# Fitting an antibody to a phenylalanine-rich surface

A surface that mixes aromatic rings with charged side chains poses a chemical problem: a binder must cover the rings without stranding the charges away from water. Here that surface belongs to a polymerase nucleotidyl transferase domain-containing protein from Cyanophyceae, and the binder is an antibody Fv.

Target: MRKLDALKLVKSHQEELQKLGVKSLNLFGSVARDQANSQSDVDILVELDESIGFFDFFRIKHYLEDLFQCPVDLGTVDALKEHLRQPILEEAIHVF

Starting Fv: VH: QVQLVESGPGLVQPSQSLSITCTVSGFSLTDYDVHWVRQSPGKGLEWLGVIDYKDELSYNAAFISRLSITKDNSKSQVFFKMNSLQPNDTAVYYCDRDRLGEFRMDYWGQGTLVTVSA VL: DVLMTQSPLSLPVSLGDQASISCRSSQTLGKLTSALFLEWYLQKPGQSPKLLIYKGSNRYYGVPDRFSGSGSGTDFTLKISRVEAEDLGVYYCFQRLDNSATFGGGTKLEIK

This is the structural model for those sequences.
């Protein structure tokens, strides 16, 4: 998926993602570098509402996978491995 | 202070149903998920299922045909029912709290031993 | 279902030793957040299990910094840099992927 297409898709669904508990969303990885191919996952970092529970994370993941029609690697900033944190945050594209 | 207390029958006859009540205090069931876990000598810890703060359910596939979890938010109680017990269902049964937004079971009850007679 | 395999089953140590406990999942728990769905619990004799590590590497409140969690994909490790008597008991890993959850079989940390 092209970077600009991914940005448009996420932006146009911002309100629904916020209702699901997403406070902010960043793209990273091959989509953010505009280097994705048909085999690429979409790599996404989110900040989540404190009220989110066991099922809500997977609802968000499923919603995004339906939106992109491909696998999504969904994570949070606080779950990033320490040595990967700086490089990933430097390439990340803040969507909302 | 956060507390969970399981109350169950102790002894159950084969093929009968098990009912356990988890009574919680120090938090609201509208704000937290509750998981059920059991521990037996042969299998260690087994996750059985969860009821979330919005009353949505997931069950361990090995138990889904005989397990039912419900709750009453106003009474601060979660109800566990399992049908068709056999001797290998003898275990300590726990309820535990899942912290929203953190994905962790941070408080556990003391557990209640359920023995299914041979 | 995701199967969680722990090794070793029993880990005899002397006090002050470093200890390392392995957990392997039957499928990947994620590429960049592979540890988000992984927790470690300690059960001391006569007690309920207690949370040690959540999201793969985050120490729960009150857990000493001699405990560390690491790993990704299918292979995860809990390390204790200097074992103390209070660390003895059975350690369990736990995963929660895609509306399912599974404990590992446990590793008993005991005095040699």

On the target, a helix carries F54, F55, F57 and F58 among D56, R59 and K61, with a strand at D73–T76 nearby. Numbering is sequential along each chain, not by an antibody scheme. Every structure and binding effect here is a computed estimate, and none has been measured. Each variant is compared with its parent, the best design so far.

## 1. Heavy-chain L57T

L57, in CDR-H2, only grazes target F55. Introducing L57T is predicted to raise binding, and this variant becomes the parent. Threonine grazes the same ring, so the contacts leave the gain unexplained.

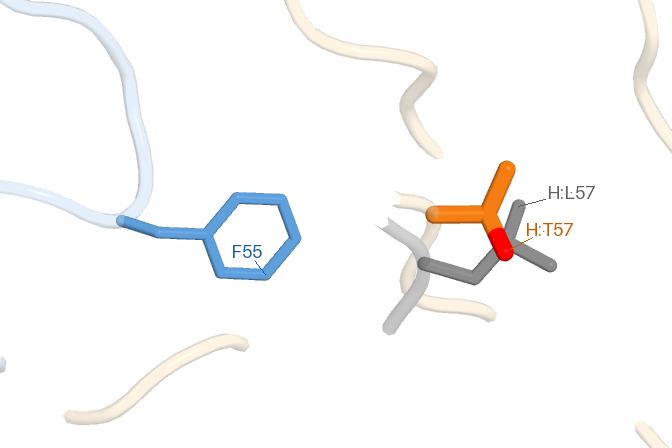
Heavy-chain L57T beside F55, with the old side chain gray, the new one orange and target residues blue. Each close-up shows one of several predicted models, with close polar atoms joined by dashes; a bond that most other predictions lack is treated as absent in the text.

## 2. Heavy-chain D31S and V50A, light-chain N58K

D31 has no steady contact, V50 in CDR-H2 rests against target F54 and F55, and N58 in CDR-L2 brushes target D78. After these replacements, predicted affinity is higher, and all three are kept.

S31 stays clear and A50 only skims F55, but K58 forms a salt bridge with D78 and hydrogen-bonds to its backbone, despite lying near target R85. Heavy-chain F103 also gains target F57, and light-chain T33 pairs with the backbone of target L74. The salt bridge plausibly helps, though no replacement is tested alone.

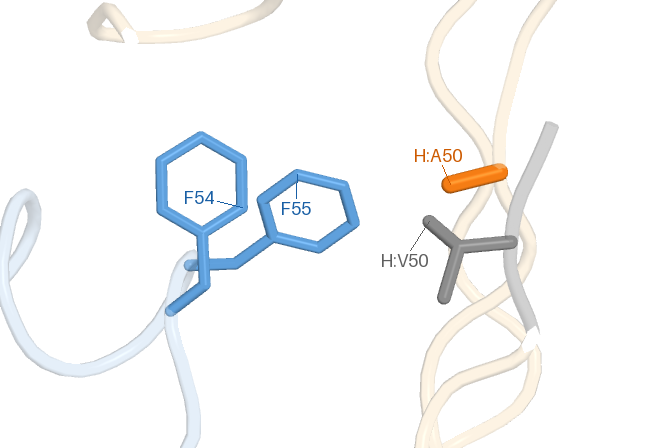
Heavy-chain V50A with target F54 and F55.

## 3. Light-chain R96E

R96, in CDR-L3, lies against target F54. When R96E is introduced, predicted binding weakens, so the parent stays. Glutamate still touches F54; an aromatic face may prefer the cation, but the contacts alone do not settle it.

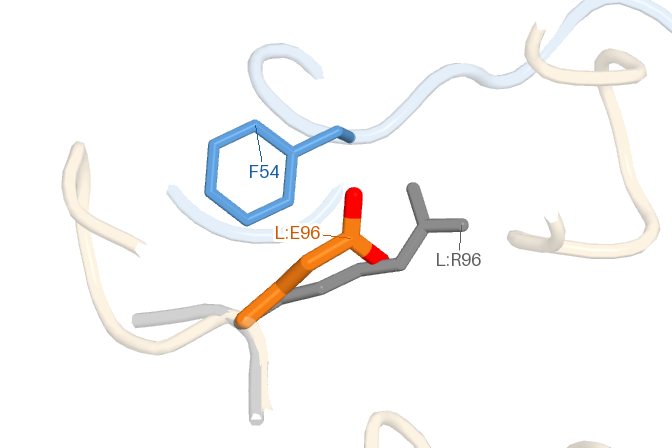
Light-chain R96E with target F54.

## 4. Heavy-chain A50V, light-chain K31P and R96P

A50 skims target F55, the backbone of K31 in CDR-L1 hydrogen-bonds to target D73, and R96 meets F54. Following these replacements, the target is expected to be bound far worse, and they are dropped.

V50 regains F55 and P96 keeps F54, but P31 loses the D73 bond, and heavy-chain Y53 stops packing against target D56. Prolines restrict backbone geometry and might distort either loop, but the blame cannot be apportioned.

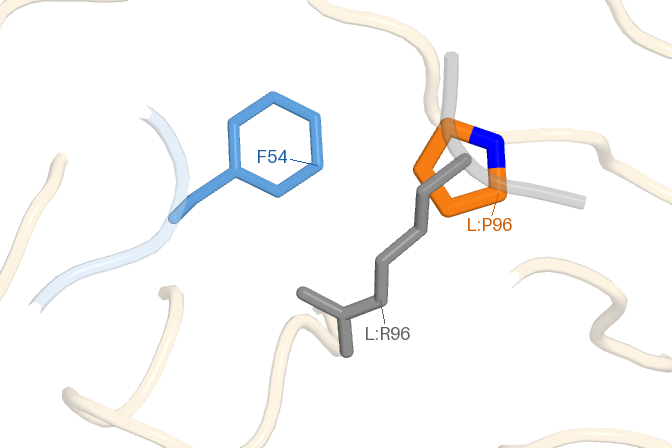
Light-chain R96P with target F54.

## 5. Heavy-chain Y53T and L100V, light-chain L32W

Y53 in CDR-H2 hydrogen-bonds to target D56, and L100 in CDR-H3 covers target S51 and I52. L32 in CDR-L1 sits against target F28, D73 and G75. This variant is predicted to bind far worse and is set aside.

T53 loses D56, V100 adds target E50, and W32 spreads as far as target L45, L80 and K81. The pose shifts, and heavy-chain G101 loses its backbone bond to I52. The tryptophan's wider reach may come at the expense of fit elsewhere.

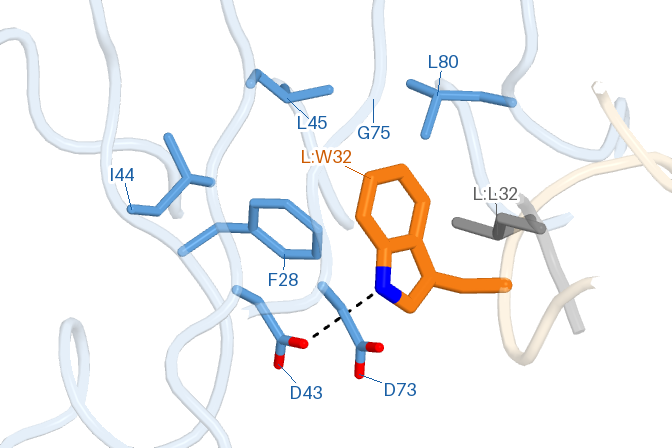
Light-chain L32W with target F28, L45, D73 and L80, the old binder overlaid on the new pose.

## 6. Heavy-chain L100I and F103M, light-chain F37W

L100 covers target S51 and I52, F103 in CDR-H3 spans I52 to F54 plus F57, and F37 in CDR-L1 meets F54, F57 and F58. When these replacements are modeled, the complex is greatly destabilized, and the parent stands. No reliable pose emerges. Changing both rings that face the target's aromatic cluster may be too much, although L100I could contribute.

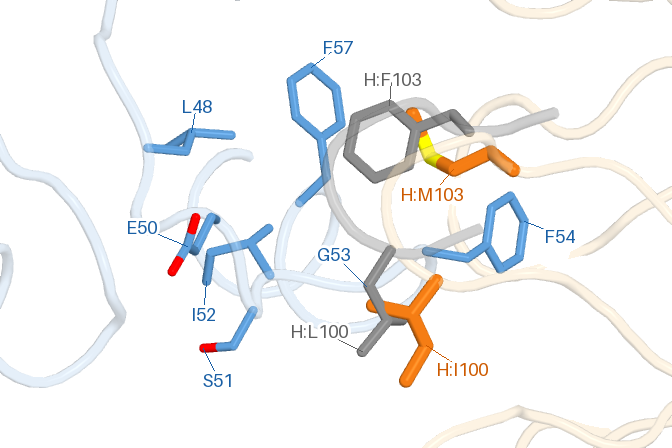
Heavy-chain L100I and F103M with target S51, I52, F54 and F57.

## 7. Light-chain L32R

L32 rests on target F28 and G75, with its backbone bonded to D73. Introducing L32R is predicted to lower binding sharply, so leucine stays. Arginine keeps F28 but approaches target R33, and the backbone bonds from light-chain 31 and 32 to D73 disappear. Charge repulsion at a largely nonpolar spot probably displaces the loop.

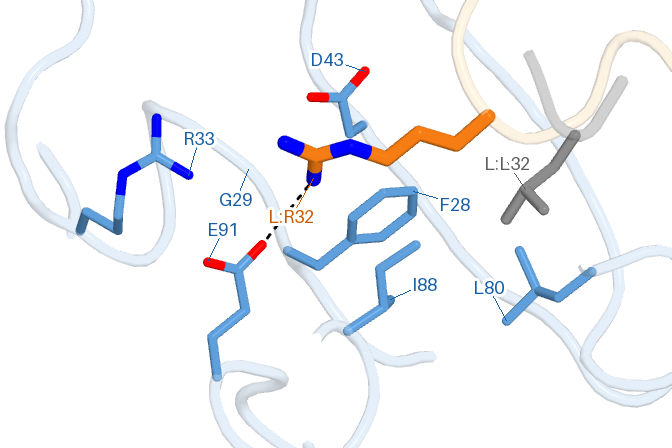
Light-chain L32R with target F28, R33 and D43, the old binder overlaid on the new pose.

## 8. Light-chain K31P

K31 holds target D73 through its backbone. After K31P alone, computed affinity is about the same, and the parent is retained. Proline, lacking an amide hydrogen, only brushes D73. That bond seems dispensable in this parent, so the loss in variant 4 probably involves the other replacements.

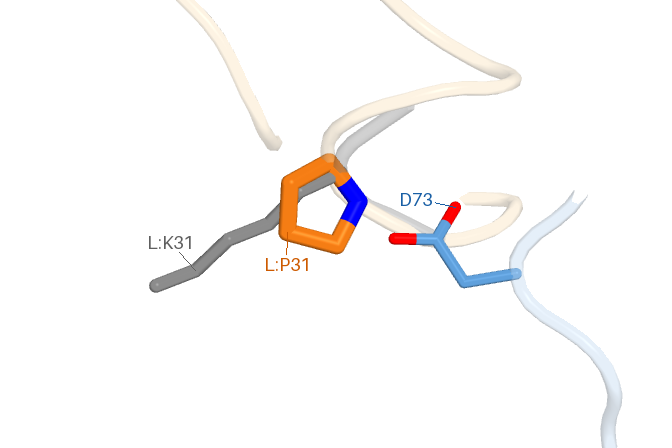
Light-chain K31P with target D73.

## 9. Heavy-chain D52H and D98E, light-chain L32I

D52 in CDR-H2 lies against target F55, D98 in CDR-H3 grazes F54, and L32 contacts F28, D73 and G75. With these replacements, predicted binding is weakened, and none is kept.

H52 gains a hydrogen bond to target D56, but heavy-chain Y53 and K54 lose their hold on it, perhaps a poor exchange. E98 still grazes F54, while I32 gives up G75.

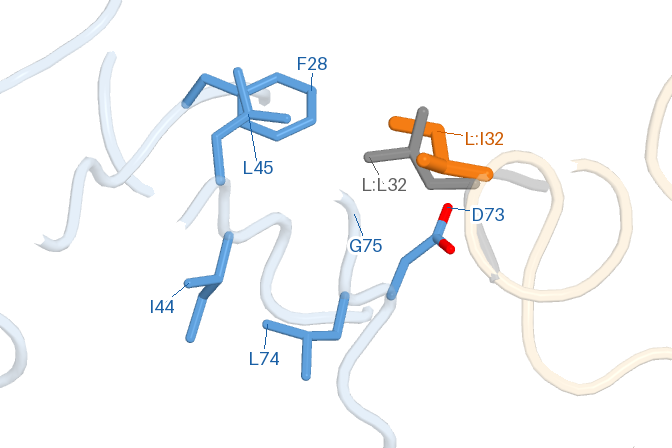
Light-chain L32I with target F28, D73 and G75.

## 10. Heavy-chain E56D, light-chain L36F and S57E

E56 in CDR-H2 forms a salt bridge with target R59, L36 in CDR-L1 touches target F57, and S57 in CDR-L2 brushes target K81. Following these replacements, the target is expected to be bound much worse, so the parent continues.

The shorter aspartate keeps its salt bridge, and E57 gains none. F36 extends to target T76 and A79, while light-chain L29 loses F58 and T33 loses F57. The larger ring may pry CDR-L1 away from the helix.

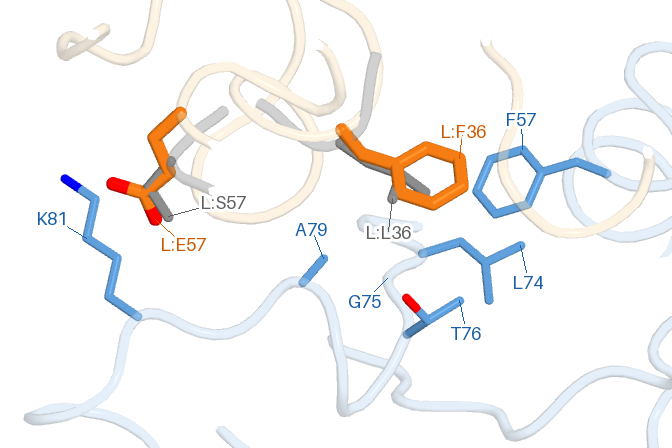
Light-chain L36F and S57E with target F57, T76, A79 and K81.

## 11. Light-chain L97F

L97, in CDR-L3, lightly touches target F54 and F58. The L97F variant is predicted to bind better and becomes the parent. Phenylalanine touches those rings just as lightly, so any benefit may be indirect, perhaps through support of neighboring loops.

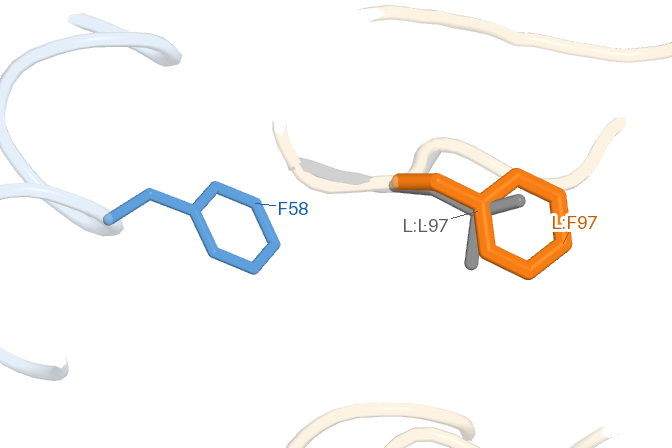
Light-chain L97F with target F58.

## 12. Light-chain K31P

In the parent carrying F97, the K31 backbone still bonds to target D73. When K31P is modeled here, the complex is strongly destabilized, and lysine stays. No dependable pose is found. The contrast with variant 8 suggests that tolerance of proline depends on its surroundings, or that the prediction is fragile.

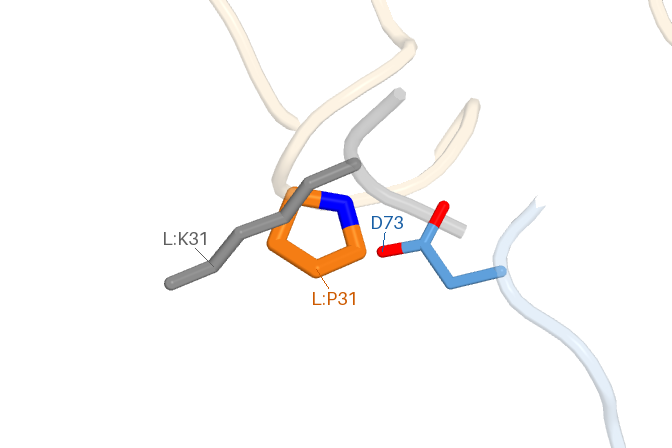
Light-chain K31P with target D73.

## 13. Heavy-chain D52S and S58A, light-chain L38F

D52 and S58 in CDR-H2 both touch target F55, while L38 has no steady target contact. Introducing these replacements is predicted to raise binding, and all three are carried forward.

S52 and A58 keep F55, and heavy-chain E56 joins them, though it also nears target D56. Small neutral side chains may suit this ring better. F38 remains off the interface, and its share cannot be separated.

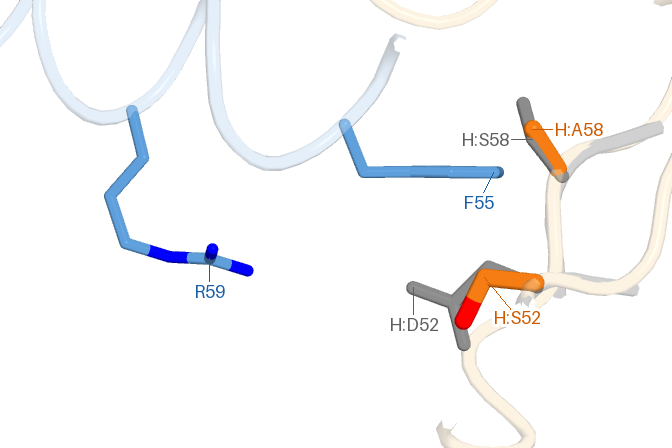
Heavy-chain D52S and S58A with target F55 and R59.

## 14. Light-chain T33Y, K55A and S57L

T33 in CDR-L1 fits against target F57, F58 and K61 and hydrogen-bonds to D73 and L74. In CDR-L2, K55 pairs with target D78 and S57 touches K81. After these replacements, predicted affinity is far lower, and they are discarded.

Y33 merely brushes the strand, A55 and L57 lose contact, and light-chain K31 and K58 each lose a hydrogen bond. Tyrosine may be too large here, and the missing salt bridge probably adds to the cost.

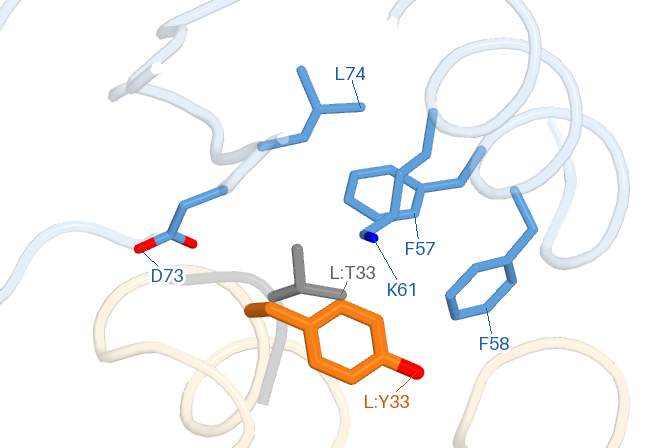
Light-chain T33Y with target F57, F58, K61, D73 and L74.

## 15. Light-chain L32F

L32 now contacts target F28 and D73–G75. When L32F is introduced, predicted binding is essentially unchanged, and the parent stays. Phenylalanine keeps F28 and the D73 backbone bond, trading L74 and G75 for target L80 and I88. One nonpolar fit apparently substitutes for another.

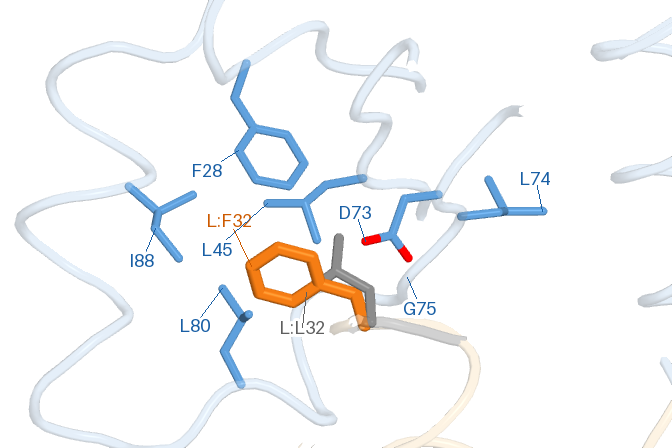
Light-chain L32F with target F28, D73, L80 and I88.

## 16. Heavy-chain D33P

D33, in CDR-H1, skims target G53, F54 and F55. Following D33P, the target is expected to be bound far worse, so aspartate is retained. Proline makes no steady contact, heavy-chain F103 loses target I52, and light-chain L29 loses F58. Such scattered effects suggest that position 33 helps shape the binding surface.

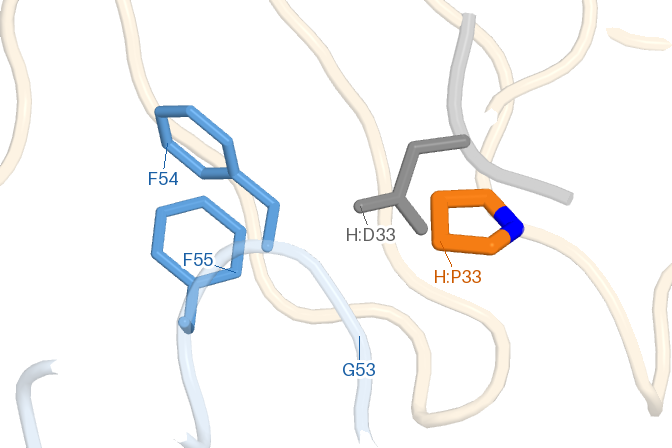
Heavy-chain D33P with target G53, F54 and F55.

## 17. Light-chain T33I

T33 bridges the target's helix and its strand at D73 and L74. The T33I variant is predicted to bind no differently and is not adopted. Isoleucine keeps F57, F58, K61 and the D73 bond but loses the bonds to L74. A compact, branched shape seems to matter more than the hydroxyl.

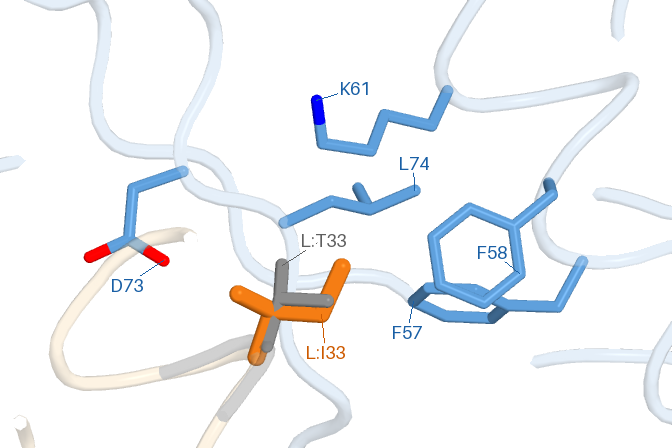
Light-chain T33I with target F57, F58, K61, D73 and L74.

## 18. Heavy-chain G101Y

G101, in CDR-H3, pairs backbone to backbone with target I52. When G101Y is modeled, the complex is about as stable, and glycine stays. Tyrosine preserves that bond and lies along target L48, D49 and E50. Covering this partly acidic stretch apparently adds little.

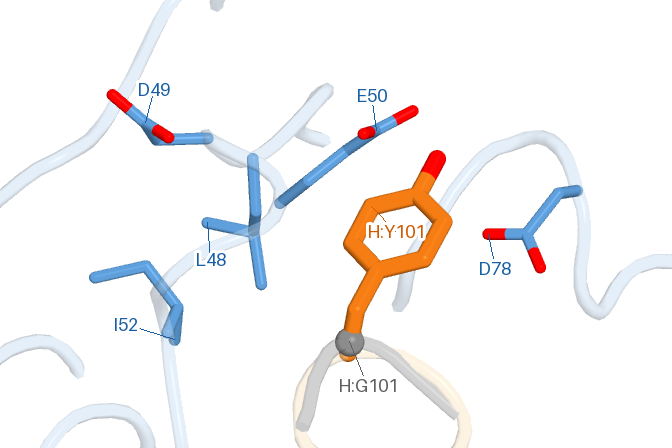
Heavy-chain G101Y with target L48, D49, E50 and I52.

## What this target wants

Variant 13 is the best overall, with a confidently modeled interface and far better predicted binding than the start. It carries heavy-chain D31S, V50A, D52S, L57T and S58A, and light-chain L38F, N58K and L97F.

Final Fv: VH: QVQLVESGPGLVQPSQSLSITCTVSGFSLTSYDVHWVRQSPGKGLEWLGAISYKDETAYNAAFISRLSITKDNSKSQVFFKMNSLQPNDTAVYYCDRDRLGEFRMDYWGQGTLVTVSA VL: DVLMTQSPLSLPVSLGDQASISCRSSQTLGKLTSALFFEWYLQKPGQSPKLLIYKGSKRYYGVPDRFSGSGSGTDFTLKISRVEAEDLGVYYCFQRFDNSATFGGGTKLEIK

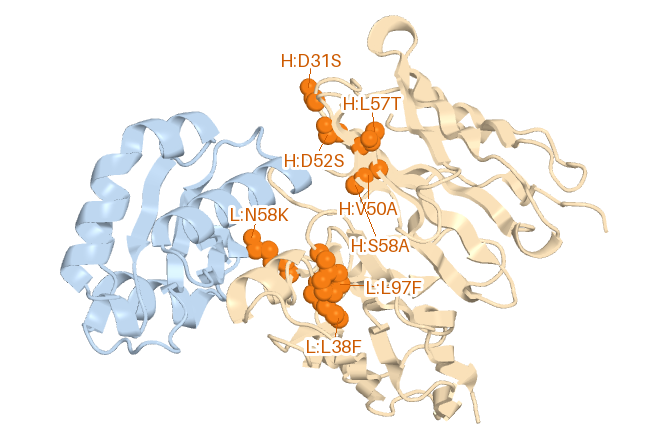
The final complex, with the target pale blue, the binder pale orange and side chains changed from the start as orange spheres.

The predictions favor aromatic packing on target F54, F57 and F58, supplied by heavy-chain F103 and light-chain F37, with arginine preferred to glutamate at light-chain 96. Around target F55, the best design uses small neutral residues at heavy-chain 50, 52 and 58, though these were changed only in groups. CDR-L1 holds target D73 and L74 through its backbone, with leucine or phenylalanine at 32 and threonine or isoleucine at 33.

Polar partners complete the favored interface. Light-chain K55 and K58 meet target D78, heavy-chain Y53 and K54 meet target D56, heavy-chain E56 meets target R59, and the heavy-chain 101 backbone meets target I52.

The predictions argue against arginine at light-chain 32 and proline at heavy-chain 33, and make proline at light-chain 31 a risk. Tryptophan at light-chain 32 or 37, tyrosine at 33 and phenylalanine at 36 are also suspect, although each appears only alongside other replacements.